Engineer: What surface of the target does the binder cover?

Analyst: The target is an ester cyclase from Alphaproteobacteria, possibly a single domain of it. The binder, a nanobody, covers a largely nonpolar patch of loops and helices with a few charged side chains. Every structure and binding outcome here is predicted by a model, and none is an experimental result.

Engineer: The target sequence is: MTHDNSETLRRFIETVWNRGDLSNLGDFVGESYEIRHDPGDPWDGKTLTREGFAERVRVSRAPCPDQAFASVDMFDGGDRIAMTWTWRATHLGEIAGFAPTGKTIKMSGATVYFFKDGKICGHWQIADRLSVFRQLSASG

The starting nanobody is: DVQLQASGGGSVQAGGSLRLSCVASQNNLNLFVFGWYRQVPGSQRERVALIFLDDSALAGSVEGRFTISRDNAKNSIYLQMNNLKPEDSAVYYCRAAWFKPYWGQGTQVTVSS

Predicted starting complex, target first:
């Protein structure tokens, strides 16, 4: 049986992150999810249950419900897939102590997703969160 | 999941200086945006200063007078307050957050005319 991990990743980004649809999270994410490296992410260095990962998605999307990741490039190494991406959102809730401004915020980044048995089980990520902080600071 | 302990408050004459300190239980200051907020009785807490990585943001009312900094080796965030004015009198709180906030206990700053 062959897993198409790149297709799973594309559907995961769109379904879980871009739409916030957690109803079939087990189609994408294993029973545990390790955040191996993600500076500026509050869960950096933790291993989450699937429900813990769902909560991370809810919390991260709440101030920016229209947030959207766009894949720029994807490099399929089998059980590790590297993805470069851009991200855009409307600032509709409090982030990092900044009251909502209604303005567009953007960042970019790169993530390596780790797979086991056709499911995502962790990531290694650099997301340009300093750029978001600077954008929020300039708005305010 | 992170505990914050603020100190360094006190009484000072207008034009004076104070330095507030906040020690975080978390040994990686890069996980959060840290900041200082202040509150007078009957008002909401107001943002004074934030720091994330190598960048900071100051409220307009304190810009040029206050500086926020951090010392990773000591897991500490500092607010240097210079040229203090009576309107700076408040309880000051240290905060860590991206989404879910963690608050320290307050430290009183009183600036007399």
């Amino acid at each position: 049986m062959t897993h198409d991990n790149s297709e799973t990743l594309r559907r995961f980004i769109e379904t879980v992150w871009n739409r916030g649809d957690l109803s079939n999270l087990g189609d994408f994410v294993g029973e545990s999810y390790e955040i191996r490296h993600d500076p500026g992410d509050p869960w950096d260095g933790k291993t989450l249950t699937r429900e813990g990962f769902a909560e991370r998605v809810r919390v991260s999307r709440a101030p920016c419900p229209d947030q959207a990741f766009a894949s720029v490039d994807m490099f399929d190494g089998g059980d590790r897939i590297a993805m470069t991406w851009t991200w855009r959102a409307t600032h509709l809730g409090e982030i990092a102590g900044f009251a909502p401004t209604g303005k567009t915020i953007k960042m970019s980044g790169a993530t390596v997703y780790f797979f086991k048995d056709g499911k995502i089980c962790g990531h290694w990520q650099i997301a340009d969160r300093l750029s978001v902080f600077r954008q929020l600071s300039a708005s305010g | 999941d992170v505990q914050l302990q603020a100190s360094g408050g006190g009484s000072v004459q207008a034009g004076g200086s104070l330095r507030l300190s906040c020690v975080a239980s978390q040994n990686n200051l890069n996980l959060f945006v840290f900041g200082w907020y202040r509150q007078v009785p009957g008002s909401q807490r107001e943002r004074v200063a934030l720091i994330f990585l190598d960048d900071s943001a100051l409220a307009g009312s304190v810009e040029g007078r206050f500086t926020i900094s951090r010392d990773n080796a000591k897991n500490s965030i500092y607010l240097q307050m210079n040229n203090l004015k009576p309107e700076d009198s408040a309880v000051y709180y240290c905060r860590a957050a991206w989404f879910k906030p963690y608050w320290g206990q307050g430290t009183q700053v009183t600036v007399s005319s």

Numbering runs sequentially along each chain, with no antibody scheme. Each trial is compared with the incumbent, the best design so far. The first makes V33T in CDR1 and S56Y in CDR2. V33 rests against the target's A96 and F133, while S56 only grazes F133. What happens?

Analyst: The variant is expected to be a weaker binder. T33 keeps the same partners, and Y56 still just grazes F133. A hydroxyl may suit that nonpolar spot less than valine's methyl, but the two changes cannot be separated.

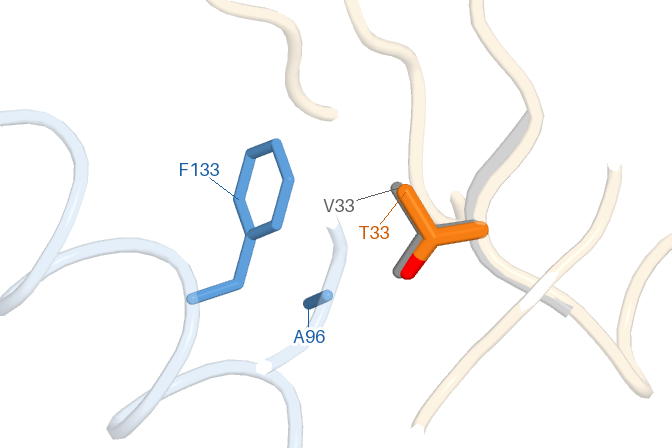
V33T beside the target's A96 and F133, with the old side chain gray, the new one orange and target residues blue. Dashes in these pictures mark polar contacts in a single prediction; some don't hold up in repeat predictions, and the text doesn't count them.

Engineer: Next come A57N in CDR2 and F99V in CDR3. A57 touches the target's F98, and F99 lies against its W43, V59, S60 and P63.

Analyst: This is a better predicted binder and becomes the incumbent. N57 still meets F98, while V99 keeps V59 and P63. Elsewhere, the binder's L31, F32 and W98 pick up the target's P39, P42 and V132 respectively, though F52 leaves G40 and W98 leaves P42. A smaller residue at 99 may let the loops settle differently, but either change could be responsible.

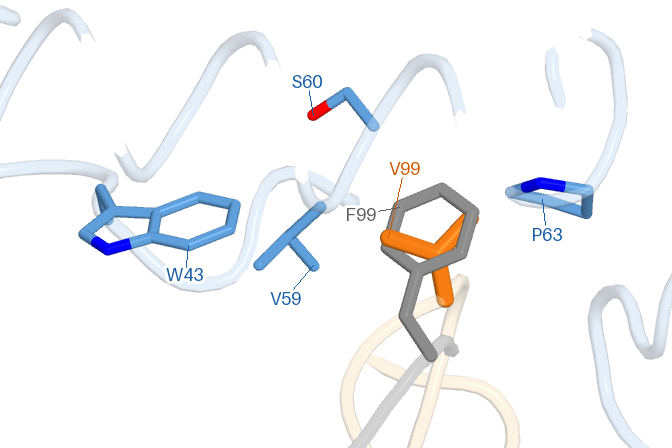
F99V with the target's W43, V59, S60 and P63.

Engineer: What about V33E with F52Y? V33 meets the target's A96 and F133, and F52, in CDR2, meets R129, L130 and F133.

Analyst: Together they are expected to hurt. Y52 keeps those partners, but E33 loses F133. Burying a charge among nonpolar groups is costly, so glutamate is a plausible cause, although the tyrosine may contribute.

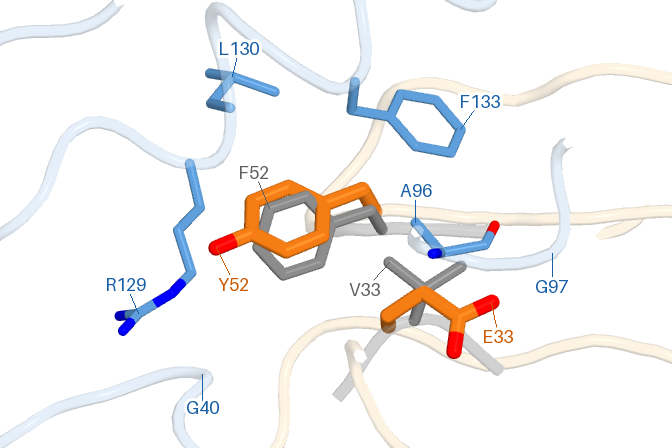
F52Y and V33E near the target's A96, R129, L130 and F133.

Engineer: Suppose CDR2 takes L50P and F52N. L50 sits against the target's G97, F98 and F133, and F52 against R129, L130 and F133.

Analyst: That gives a far poorer predicted binder, with no reliable placement on the target from which to read contacts. Proline may distort the strand, and asparagine removes a broad nonpolar face beside F133.

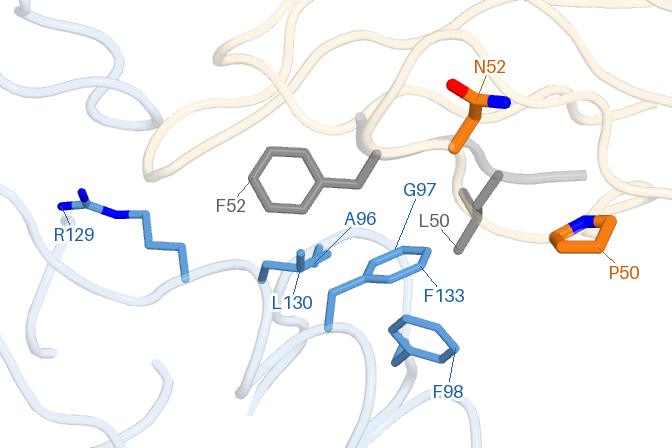
L50P and F52N, laid onto the earlier design's pose, near the target's G97, F98, L130 and F133.

Engineer: How does F32Y do alone? This CDR1 phenylalanine touches the target's P42.

Analyst: Predicted binding is about the same, so the incumbent stays. Y32 only brushes P42, which suggests that little depends on this contact.

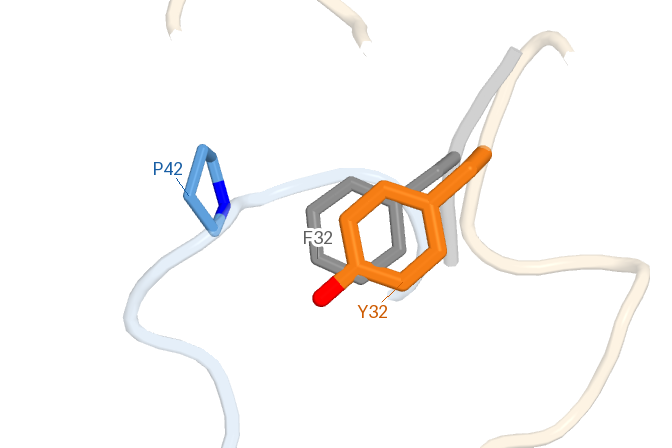
F32Y next to the target's P42.

Engineer: And N57Y, where the asparagine touches the target's F98?

Analyst: It is expected to make little difference. Y57 keeps F98 and also reaches S137, but a wider footprint need not improve a design, and the change is not kept.

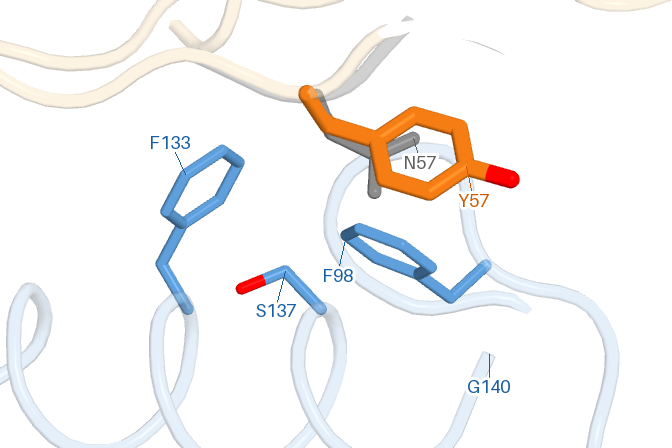
N57Y with the target's F98, F133 and S137.

Engineer: Take L50Y, replacing the leucine that meets the target's G97, F98 and F133.

Analyst: A weaker binder is expected. Y50 keeps both phenylalanines but loses G97. The binder's R47 gains a hydrogen bond to the target's A96 backbone, among other new contacts, yet D55 leaves L130 and N57 leaves F98. The ring is probably too bulky and shifts its neighbours.

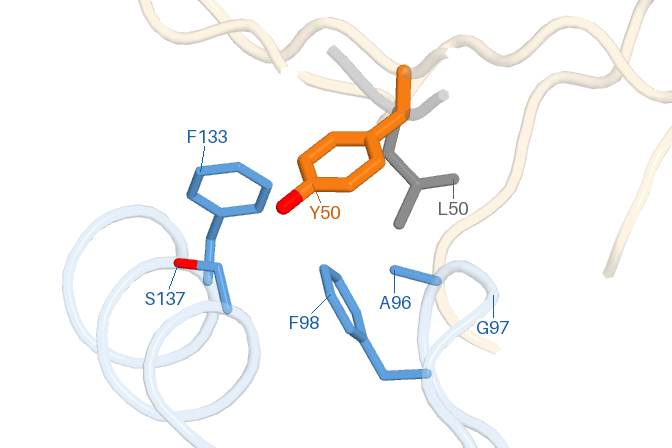
L50Y among the target's G97, F98 and F133.

Engineer: Now L53Q in CDR2 and K100I in CDR3. L53 touches the target's L130, and K100 makes only glancing contact with P42, W43 and V59.

Analyst: The pair is expected to help, and both are carried forward. Q53 still touches L130, while I100 settles against P42, W43 and V59, and the binder's F32 leaves P42. Trading a charged, flexible lysine for a branched hydrocarbon plausibly suits this nonpolar patch, though neither change is tested alone.

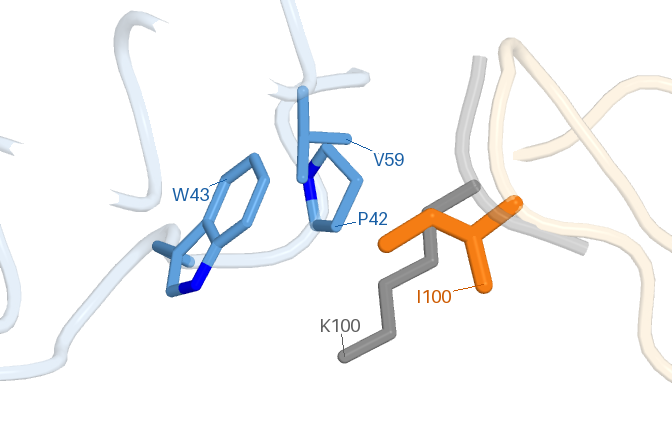
K100I with the target's P42, W43 and V59.

Engineer: What does F52L do? The ring contacts the target's R129, L130 and F133.

Analyst: It yields a better predicted binder, the new incumbent. L52 keeps L130 and F133 and gives up R129. As the only change, it earns the credit. The contacts alone do not explain the gain, but leucine may fit more comfortably while staying nonpolar.

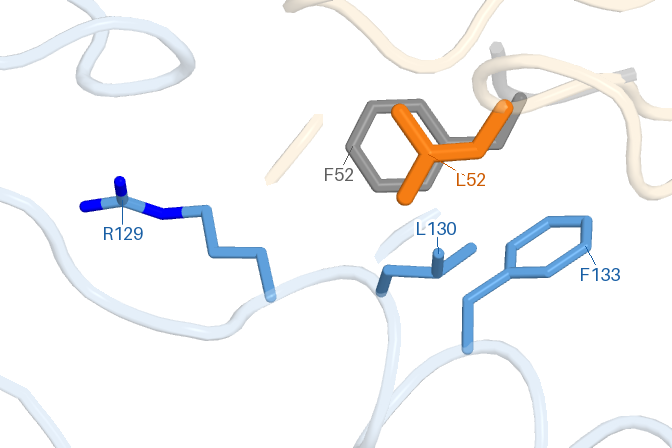
F52L beside the target's R129, L130 and F133.

Engineer: F32Y returns on this incumbent, where F32 lies against the target's G40.

Analyst: Predicted binding is essentially unchanged, so F32 stays. Y32 touches P39 and G40 and makes a hydrogen bond to D44. That bond may merely replace one with water.

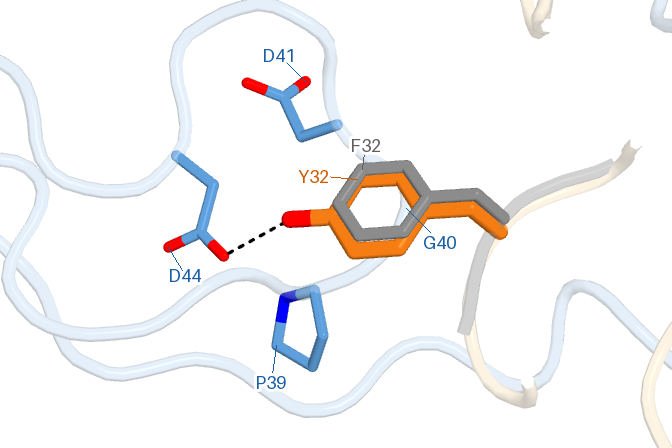
F32Y with the target's P39, G40 and D44.

Engineer: Next door is L31T. The leucine touches the target's P39, and its backbone makes a hydrogen bond to the backbone of G40.

Analyst: That is expected neither to help nor to hurt appreciably, and L31 remains. T31 keeps P39 without the hydrogen bond, so this stretch of CDR1 appears forgiving.

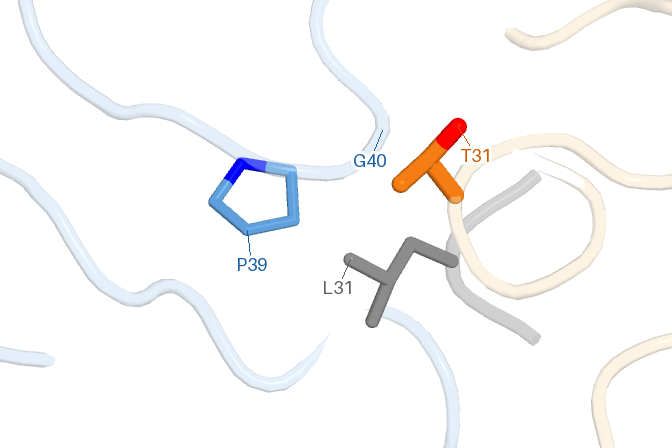
L31T near the target's P39 and G40.

Engineer: What if F32Y is combined with L52F? F32 touches the target's G40, and L52 touches L130 and F133.

Analyst: The result is a poorer predicted binder. Y32 just skims P42, and F52 regains R129. Since F32Y alone is neutral, undoing the favorable leucine at 52 is the likely cause.

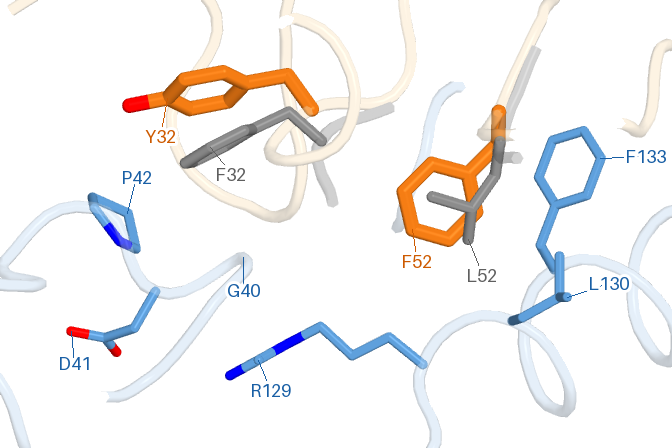
L52F and F32Y with the target's P42, R129, L130 and F133.

Engineer: Consider I51A in CDR2 and Y102S in CDR3. I51 hardly contacts the target's F133, and Y102 hardly contacts P42.

Analyst: This variant is expected to be a weaker binder. A51 still grazes F133, and S102 has no lasting contact with the target. Such faint contacts explain little. Position 51 usually points into a nanobody's core, so alanine might weaken the support under CDR2.

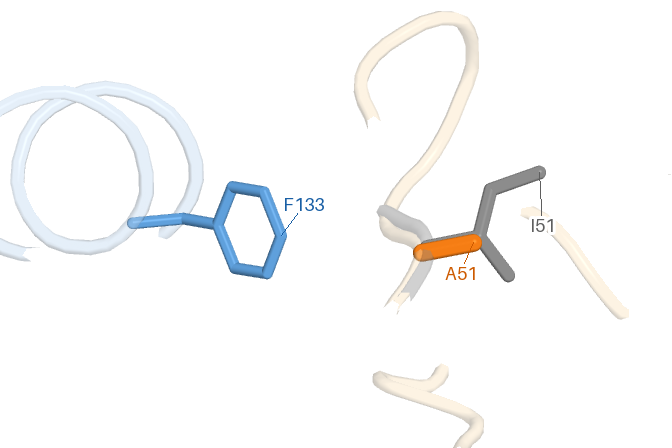
I51A near the target's F133.

Engineer: How about F32I with R95K? F32 touches the target's G40, and R95, in CDR3, forms a salt bridge with E94.

Analyst: It is a comparable predicted binder, and the incumbent stands. I32 makes no consistent contact, while K95 preserves the salt bridge, suggesting that either positive residue serves. The hydrogen bond to the target's G97 backbone passes from the binder's R47 to its Y37.

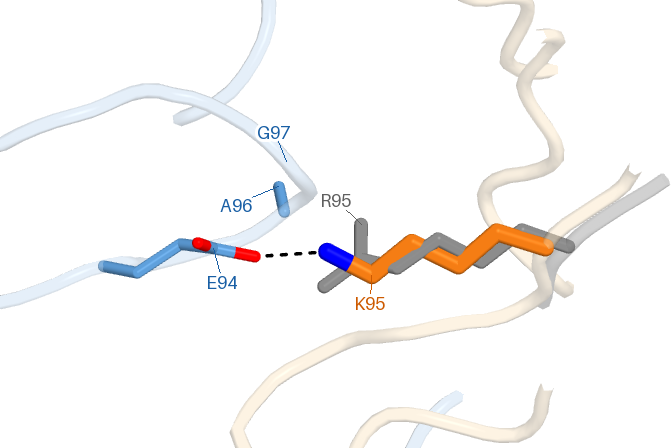
R95K with the target's E94, A96 and G97.

Engineer: Then I51F and Y102I, again replacing residues that only skim the target's F133 and P42, respectively.

Analyst: These are expected to hurt badly. F51 remains marginal to F133, and I102 keeps no regular contact. The binder's R47 also loses the target's F98, and I100 loses P42. Isoleucine may be the right size to support CDR2, with alanine too small and phenylalanine too large. However, both trials also remove Y102, which could matter as much.

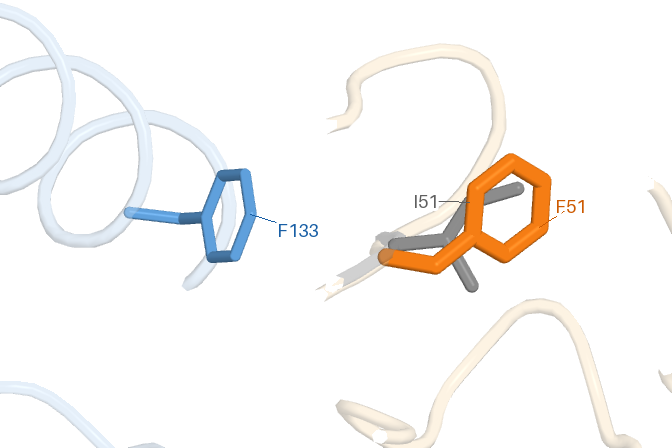
I51F near the target's F133.

Engineer: What follows from L50V with L52F? L50 contacts the target's G97, F98 and F133, and L52 contacts L130 and F133.

Analyst: A much weaker binder is expected. V50 loses G97, and F52 adds R129. New hydrogen bonds from the binder's Y37 and N57 to the backbones of the target's G97 and S137 do not compensate. L52F is already unfavorable, and valine probably adds to the loss by being too short. Like tyrosine, it fails to reproduce leucine's fit.

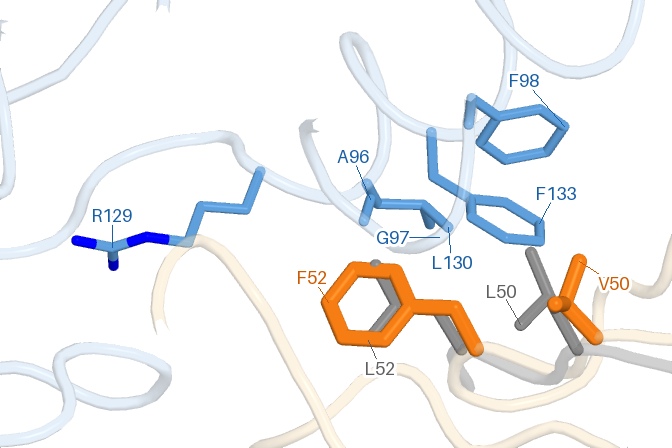
L50V and L52F among the target's G97, F98, R129, L130 and F133.

Engineer: And N57P with Y102F? N57 touches the target's F98, while Y102 brushes P42.

Analyst: The variant is a far poorer predicted binder, and its position on the target is too uncertain to assign contacts. Position 57 accommodates alanine, asparagine and tyrosine, so proline's rigid backbone is a reasonable suspect. Still, every variant lacking Y102 fares worse, and its loss cannot be excluded as a cause.

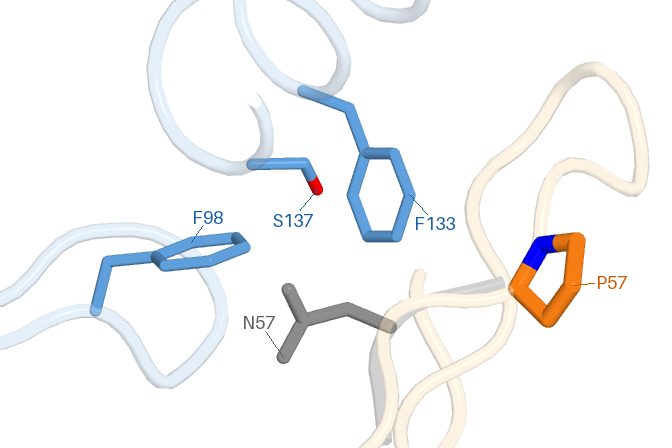
N57P, laid onto the earlier design's pose, near the target's F98, F133 and S137.

Engineer: Which design is best overall?

Analyst: The incumbent carrying F52L, L53Q, A57N, F99V and K100I. It is expected to be a much stronger binder than the start, and its interface is predicted with confidence. Its sequence is: DVQLQASGGGSVQAGGSLRLSCVASQNNLNLFVFGWYRQVPGSQRERVALILQDDSNLAGSVEGRFTISRDNAKNSIYLQMNNLKPEDSAVYYCRAAWVIPYWGQGTQVTVSS

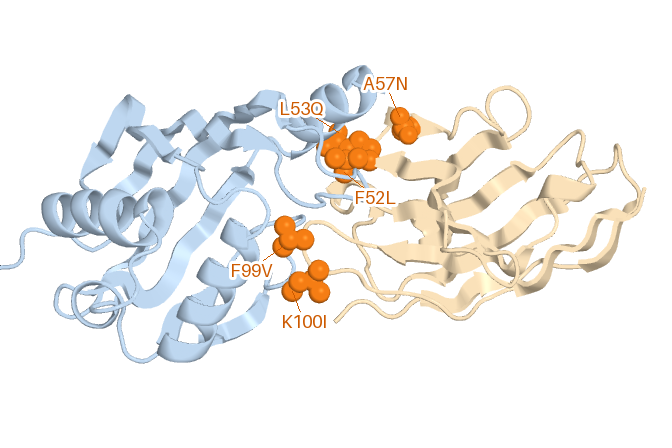
The final complex, with the target pale blue, the binder pale orange and side chains that differ from the start as orange spheres.

Engineer: So what does this target want from a binder?

Analyst: The predictions favor well-fitted nonpolar side chains around the target's F133: the binder's V33, L50 and L52. Leucine is preferred to tyrosine at 50 and to phenylalanine at 52. In CDR3, the best design sets V99 and I100 against the target's P42, W43, V59 and P63, although each arrives with a partner change. The binder's W98 lies against I95, A96, R129 and V132, with a backbone hydrogen bond to A96.

The polar anchors include salt bridges from the binder's D55 to the target's R134 and from R95 to E94, plus R47's hydrogen bond to the G97 backbone. Lysine appears acceptable at 95, but W98, D55 and R47 are never varied, so their importance is inferred from contacts. Positions 31, 32 and 57 allow some variety.

The predictions argue against polar or charged residues at 33, proline at 50 or 57, and replacing I51 and Y102, though those warnings all come from paired changes. Overall, they favor a snug nonpolar fit over added bulk or extra hydrogen bonds.